Q: The target is an OmpG family monomeric porin from Providencia, with this sequence: MYWVMPSGTIHLDDKWDFNFWGAFYYYSNFYDDNTYEFESEVGVSYKITDDIKAKLSYYNDKSWNHEFETQTMQRQIRIGLPVTINQDWSISPYFRYLLTDSEYNQHGKSIQQLRNGYRIGTKVDYKITPKLTLWGGIAYEPTKWKYPKGGEKTSGASNNQTMYLGQLGVKYSW

The starting design is a 69-residue minibinder: MEKKERREERGERVEERAEKTLEKIARKILKKLRDDDDDDGSVMFAMATFYIDDDDNQLHLIFLFLFRT

Computed backbone of the complex, before any changes:
Amino acid sequence: MYWVMPSGTIHLDDKWDFNFWGAFYYYSNFYDDNTYEFESEVGVSYKITDDIKAKLSYYNDKSWNHEFETQTMQRQIRIGLPVTINQDWSISPYFRYLLTDSEYNQHGKSIQQLRNGYRIGTKVDYKITPKLTLWGGIAYEPTKWKYPKGGEKTSGASNNQTMYLGQLGVKYSW
Amino acid sequence: MEKKERREERGERVEERAEKTLEKIARKILKKLRDDDDDDGSVMFAMATFYIDDDDNQLHLIFLFLFRT
């Protein structure tokens, strides 16, 4: 995988920041051979207190797989409320309003499209040491889908899908 | 931007990117299973990945658990 990830922050005043980042990817693996991807997010944050921040952002993702000539697109409004509990613990509840989540075939025709959906979840971070962080998260994501001509769901498949996600992670820094 | 703050922000994006990658893989597997089998029941996945960011001297080990109904 090859990537570049430019980012920036503009400190508007003592409480407001404007944040942005973009990323370009090229990768090939068993599941996504010969793929280009662009990801970006722009948003603002407001310091409610020294320990509580409100975030509002707009997220974009577009991918193009040359091997199967398929494309994907995702767009979201994201809201976050990261809270520092103490020097070791933080919790970051968040909400994602799913605007677009689409897949297109080799002819540029949509085969799967989000009708509506959202994600609500939270992440908890624990600094075991200054260099070692454990984190976990859970999320709930109900969605509704449509399958235009050429993108038909299988027999018994539902237009409604509910996803429950759990995550655990370890970050080590040196 | 402060180097420590930028490094922490980059680490969070790496974690989210790994989550997205695992979700994409899971969705492809689920689609293939559905296309090869008419069973439309609930499905549970567990997946793991790791990532080394040499630029920021960070290692991430990430597990994803996904339950779809």

How does it sit on the target?

A: Every structure and outcome here comes from a prediction model, with no binding measurements behind it. The binder's second strand, residues 57 to 69, pairs backbone to backbone with the target's last strand, from Trp174 back to Thr162. The binder's highly charged helix lies across the target's sheet, forming salt bridges.

Q: Binder Arg7 grazes target Ser173 and Trp174, while binder Asn57 rests against Trp174 and hydrogen-bonds to it. Any binding penalty from Arg7 to His with Asn57 to His?

A: None is predicted, and no bonus either. His57 keeps the same contacts, and His7 has no steady partner, so neither original side chain seems essential. The starting design remains the current lead.

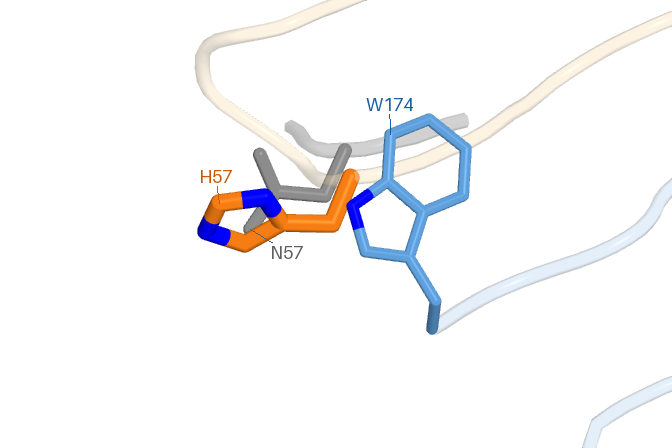
Asn57 to His beside target Trp174, with the old side chain gray, the new one orange and target residues blue. Throughout, dashed lines are the polar contacts of just the one model drawn; the discussion ignores those that don't recur across predictions.

Q: In the helix, Glu23 forms a salt bridge with target Arg119 and touches Leu165, and Ile25 leans on target Tyr31. Do Glu23 to Asp and Ile25 to Leu gain affinity?

A: No, predicted affinity is about the same, so neither is kept. Leu25 still meets Tyr31, while the shorter Asp23 only brushes target Met163. Its lost salt bridge appears dispensable.

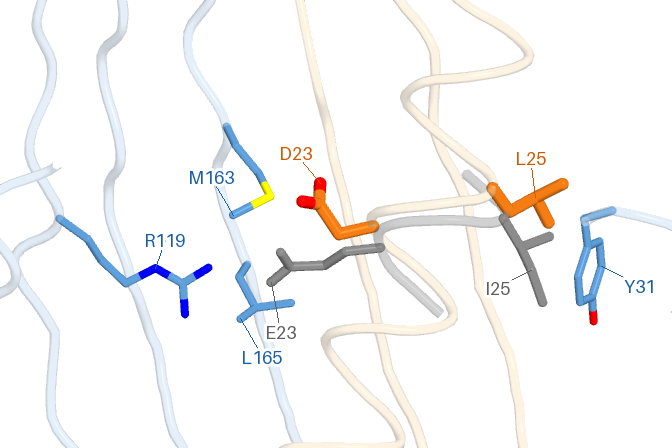
Glu23 to Asp and Ile25 to Leu, with target Tyr31, Arg119, Met163 and Leu165.

Q: Further along the helix, Arg27 pairs with target Asp101 and Glu141 but sits near target Arg119, and Lys28 pairs with target Asp32. Would you keep or drop the mutant with Arg27 to Ile and Lys28 to Arg?

A: Either way, modelled binding hardly shifts, and the current lead stays. Ile27 has no lasting contact, while Arg28 holds Asp32 and adds contact with target Tyr31, including a hydrogen bond to its backbone. Loss and gain may cancel.

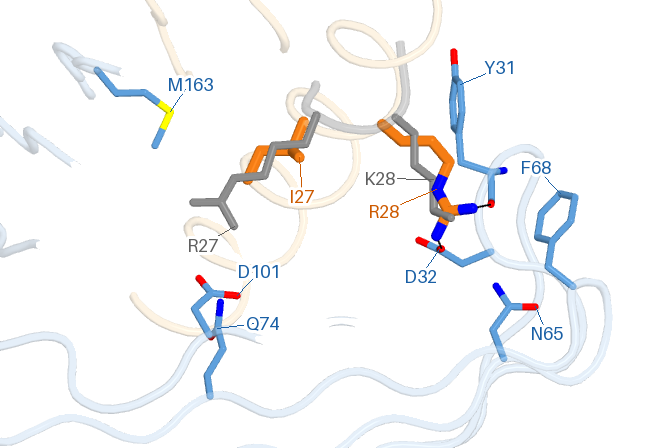
Arg27 to Ile and Lys28 to Arg, with target Tyr31, Asp32 and Asp101.

Q: On the binder's strand, Leu59 and Phe65 make backbone hydrogen bonds to target Tyr172 and Gly166, and Phe65 also lies against that glycine. Leu59 to Phe with Phe65 to Val: good idea or bad idea for binding?

A: Neither, really. Computed binding holds steady, and they are set aside. Val65 loses the packing, but both backbone bonds survive, which probably matters more here than side-chain size.

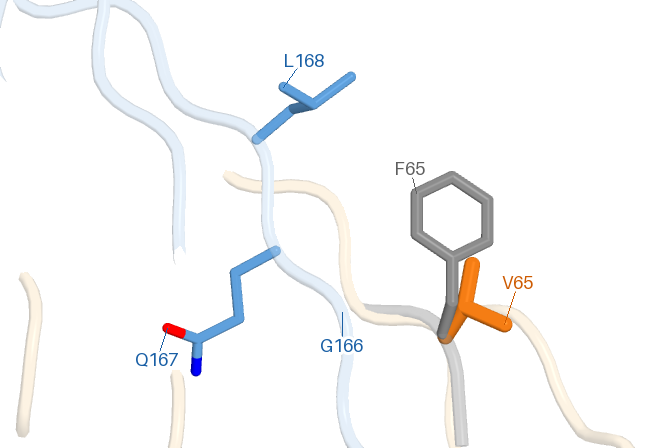
Phe65 to Val, with target Gly166, Gln167 and Leu168.

Q: Near the strand's two ends, Asn57 sits against target Trp174 and Phe67 against target Tyr164, both with backbone pairing. Any penalty from Asn57 to Gly with Phe67 to Tyr?

A: None; the prediction is a bonus, and this mutant becomes the current lead. Gly57 keeps only its backbone bond, and Tyr67 makes the same contacts as phenylalanine. These contacts don't explain the gain, and neither mutation can be credited alone.

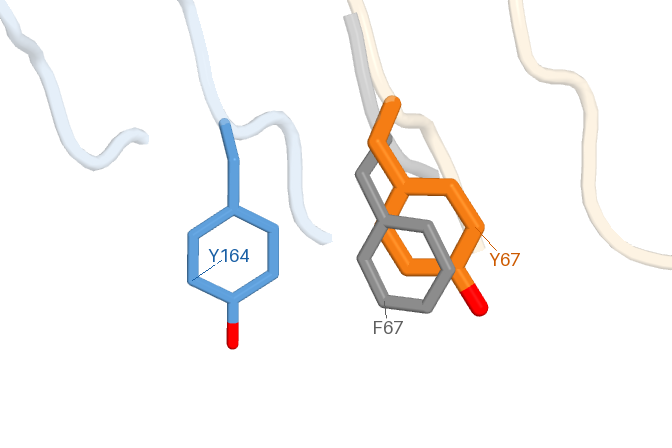
Phe67 to Tyr beside target Tyr164.

Q: In the helix, Glu15 forms a salt bridge with target Lys123 and a hydrogen bond with Trp135. Arg17 touches target Tyr25 and pairs with Glu37 and Glu39. Do Glu15 to Ala and Arg17 to Asn raise affinity?

A: No, they sharply reduce predicted affinity and are dropped. Ala15 loses hold of the target. Asn17 hydrogen-bonds to Tyr25 and Glu39 but cannot form salt bridges. Losing charge pairs at both sites is the likely cause, though their shares are unknown.

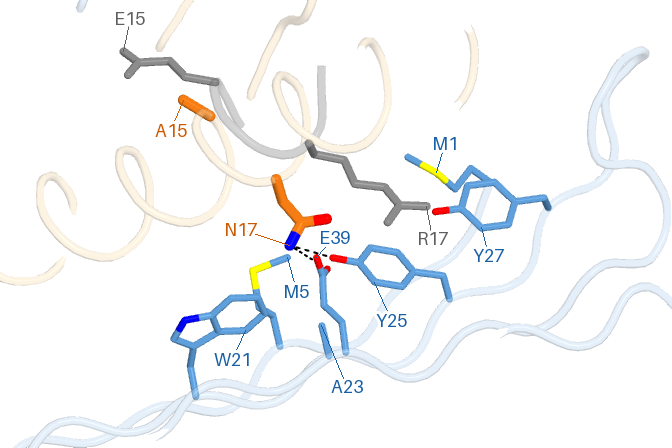
Glu15 to Ala and Arg17 to Asn, with target Trp21, Tyr25 and Glu39.

Q: Helix residue Glu19 pairs with target Arg96 and Arg119, touches Leu165 and hydrogen-bonds to Gln167. Asp38, in a binder loop, has no regular partner. Keep or drop Glu19 to Gln with Asp38 to Ser?

A: Drop it; modelled binding suffers. Gln19 still bonds to Gln167 and now touches target Trp135, but both salt bridges vanish. Ser38 stays clear of the target, so the missing charge at 19 is the likelier cause.

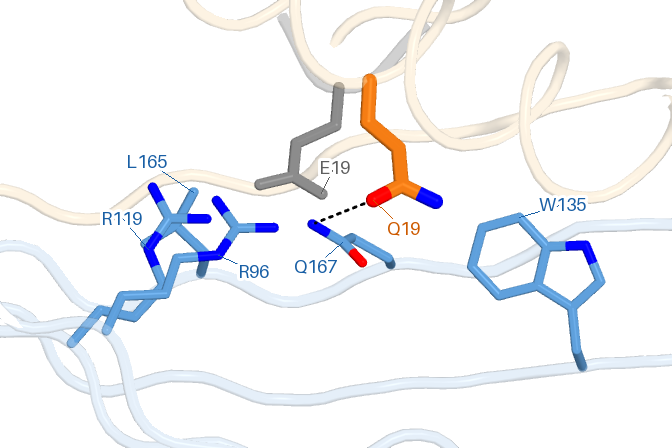
Glu19 to Gln, with target Arg96, Arg119, Trp135 and Gln167.

Q: Arg13 on the helix rests on target Trp21, and Gln58 on the binder's strand skims target Lys171 through Trp174. Arg13 to Lys with Gln58 to Arg: good idea or bad?

A: Neither; expected binding is about level, and the current lead stands. Lys13 adds target Trp3, Met5 and a salt bridge to Glu39, while Arg58 brings its positive charge close to Lys171. The binder also shifts, trading some contacts for others, perhaps evenly.

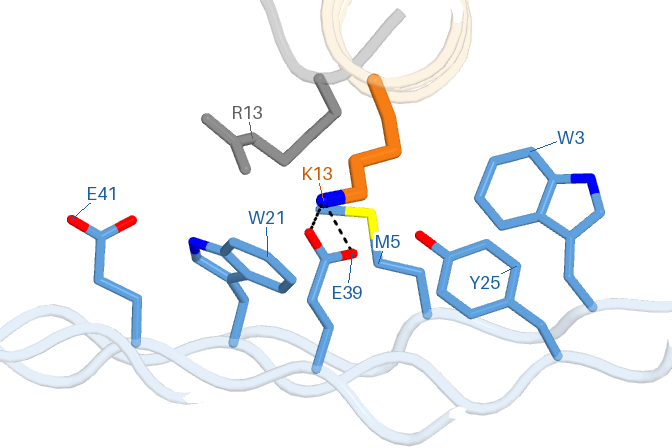
Arg13 to Lys, with target Trp3, Met5, Trp21 and Glu39.

Q: Binder Lys28 meets target Tyr31 and Asp32, and the binder's terminal Thr69 pairs with the backbone of target Thr162. Does Lys28 to Arg with Thr69 to Val carry a penalty?

A: Yes, a penalty is predicted, so the mutant is discarded. Arg28 adds a hydrogen bond to Tyr31's backbone, and Val69 keeps its pairing and touches target Tyr164. Nothing there explains the loss. Arg28 is tolerated alongside Ile27, which casts some suspicion on Val69.

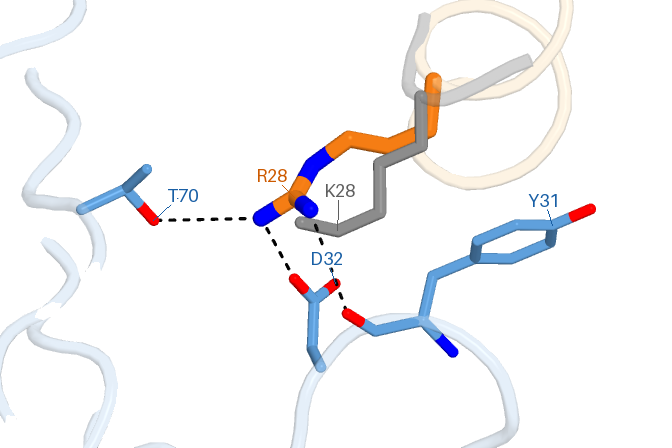
Lys28 to Arg, with target Tyr31, Asp32 and Thr70.

Q: Helix residue Lys24 pairs with target Glu37, and Ile62 on the binder's strand lies against target Trp135. Is Lys24 to Glu with Ile62 to Arg a gain in affinity?

A: No, computed affinity falls steeply, and neither is kept. Glu24 loses the salt bridge and only grazes target Gln74. Arg62 touches Trp135 and hydrogen-bonds to target Gln167, while binder Glu15 loses its grip on Trp135. An acid near the target's acidic patch and a long, charged side chain crowding that tryptophan could both contribute.

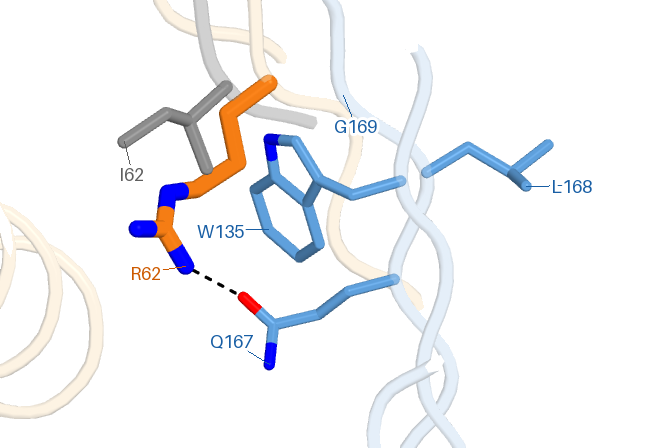
Ile62 to Arg, with target Trp135 and Gln167.

Q: Binder Arg7 brushes the end of the target chain, and Glu19 engages target Arg96, Arg119, Leu165 and Gln167. Would you keep Arg7 to Gln with Glu19 to Asp?

A: It makes little predicted difference, so the current lead stays. Gln7 hydrogen-bonds to the backbone of target Trp174. Asp19 gives up Leu165 and Gln167 but holds both arginines. Set beside the Gln19 mutant, this suggests that charge is what counts at 19.

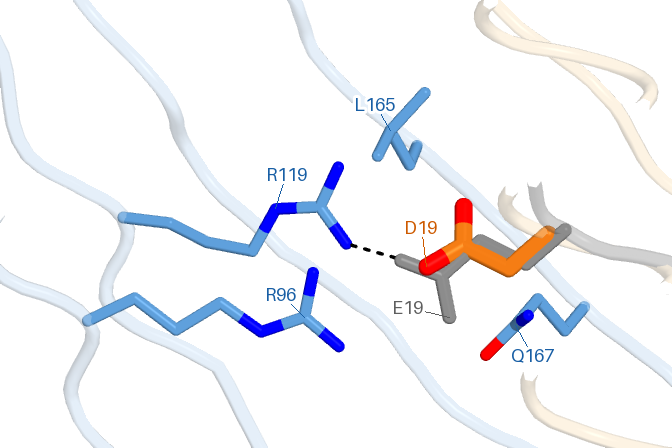
Glu19 to Asp, with target Arg96, Arg119, Leu165 and Gln167.

Q: Binder Lys28 contacts target Tyr31 and Asp32, and Leu64, midway along the binder's strand, leans on target Gln167. Lys28 to Arg with Leu64 to Gln: good or bad for binding?

A: Good; predicted affinity rises, making this the current lead. Arg28 keeps Asp32 and bonds to Tyr31's backbone, while Gln64 stays against Gln167 and adds a hydrogen bond. An amide plausibly suits that polar neighbour better than leucine, though this mutant doesn't separate the two mutations.

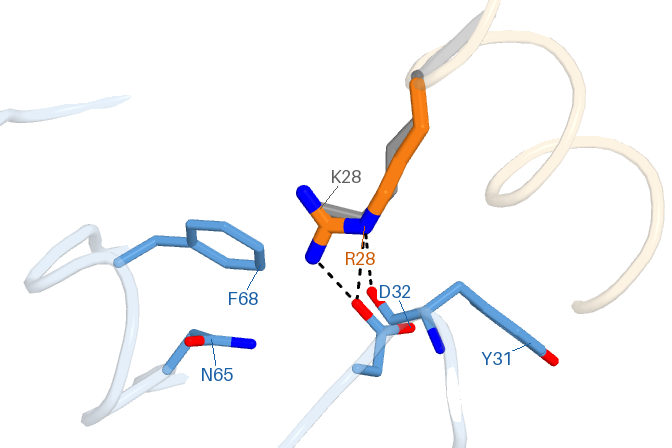
Lys28 to Arg, with target Tyr31, Asp32, Asn65 and Phe68.

Q: Asp35, late in the helix, only just reaches target Glu152, and binder Gln58 sits loosely by target Lys171 through Trp174. Any cost to Asp35 to Glu with Gln58 to Thr?

A: None is computed, nor any benefit, and neither carries forward. Glu35 finds no steady partner, and Thr58 rests against target Ser173. Both changes seem too peripheral to matter.

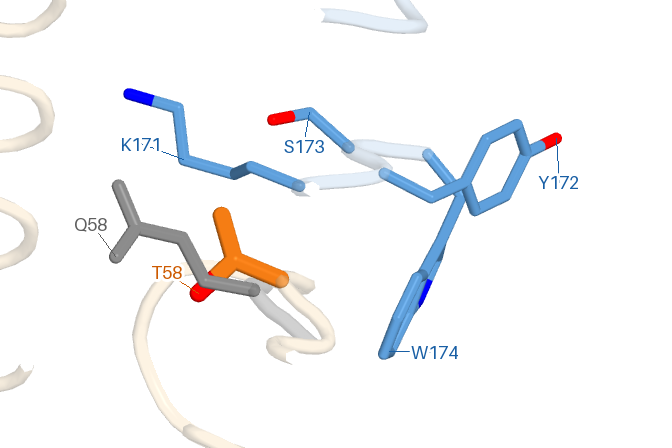
Gln58 to Thr, with target Lys171, Tyr172, Ser173 and Trp174.

Q: Helix residue Lys31 forms a salt bridge with target Glu103, and Gln58 still has only those glancing contacts. Do Lys31 to Ala and Gln58 to Asn improve affinity?

A: No, they lower modelled affinity and are dropped. Ala31 loses contact, while Asn58 hydrogen-bonds to target Ser173. Since other mutants tolerate arginine and threonine at 58, losing the lysine is the likelier cause.

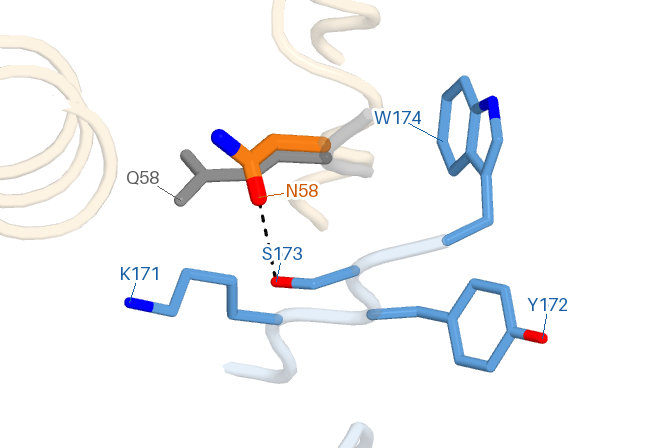
Gln58 to Asn, with target Lys171, Tyr172, Ser173 and Trp174.

Q: Binder Arg28 holds target Asp32 and Tyr31's backbone, and Asp35 grazes target Glu152. Keep or drop Arg28 to Lys with Asp35 to Glu?

A: Either way; expected binding barely moves, so the current lead retains Arg28 and Asp35. Lys28 makes both bonds too, and Glu35 has no stable contact. Lysine and arginine look interchangeable at 28, which points to Gln64 as the source of the gain it shares with Arg28.

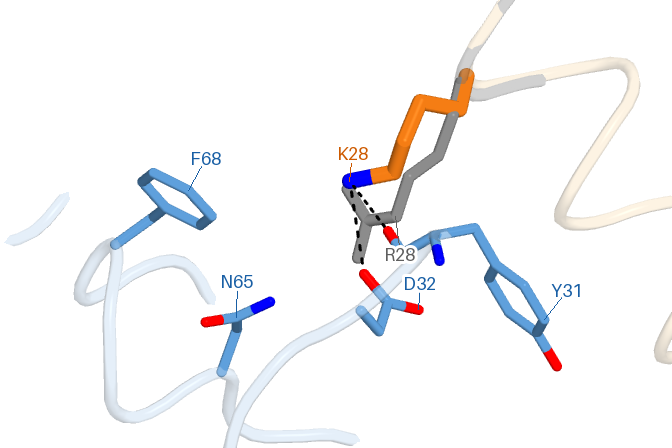
Arg28 to Lys, with target Tyr31, Asp32, Asn65 and Phe68.

Q: On the binder's strand, Phe63 pairs with the backbone of target Leu168, and Arg68 hydrogen-bonds to target Gln161. Phe63 to Leu with Arg68 to Ile: good idea or bad?

A: Good idea; predicted affinity rises, and both join the current lead. Leu63 keeps the backbone bond, and Ile68 nestles against target Gln161 and Met163. Isoleucine favors strands and suits a greasy methionine, which may explain the gain, although Leu63 could contribute.

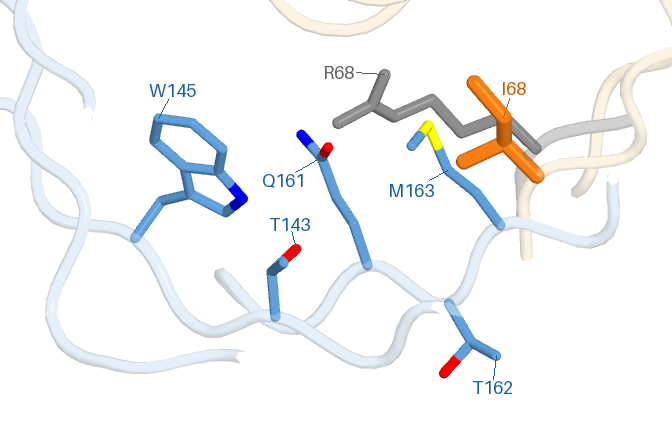
Arg68 to Ile, with target Trp145, Gln161 and Met163.

Q: Which design comes out best overall?

A: The one carrying Lys28 to Arg, Asn57 to Gly, Phe63 to Leu, Leu64 to Gln, Phe67 to Tyr and Arg68 to Ile. It is predicted to bind far better than the start, with a confidently modelled interface.

Its sequence is: MEKKERREERGERVEERAEKTLEKIARRILKKLRDDDDDDGSVMFAMATFYIDDDDGQLHLILQFLYIT

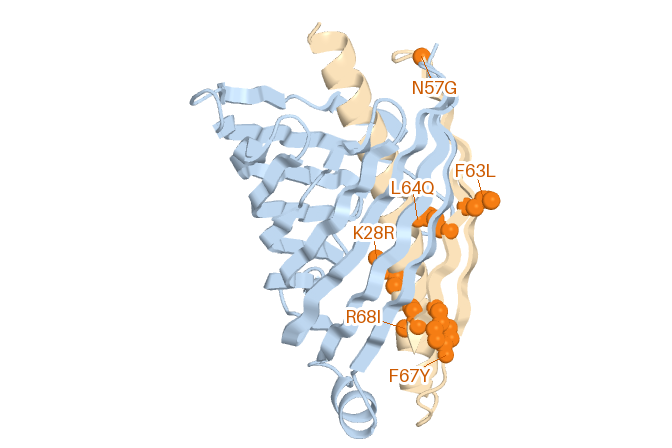
The whole final complex, with the target pale blue, the binder pale orange and side chains that differ from the start as orange spheres.

Q: What does this target want from a binder?

A: The predictions favor a strand paired along target Thr162 to Trp174. Binder positions 57, 59, 63, 65 and 67 bond through their backbones and accept some variety. Between them, the favored side chains match their neighbours: isoleucine at 62 against target Trp135, glutamine at 64 beside target Gln167, and isoleucine at 68 against target Met163.

On the helix, they favor complementary charges. That means acids at 15 and 19 for target Lys123, Arg96 and Arg119, and bases at 17, 24, 28 and 31 for the surface bearing target Glu37, Glu39, Asp32 and Glu103. Because the mutations come in pairs, each assignment is an inference, but the predictions argue against neutralizing 15, 17, 19 or 31, reversing the charge at 24, putting arginine at 62 and, more tentatively, putting valine at 69.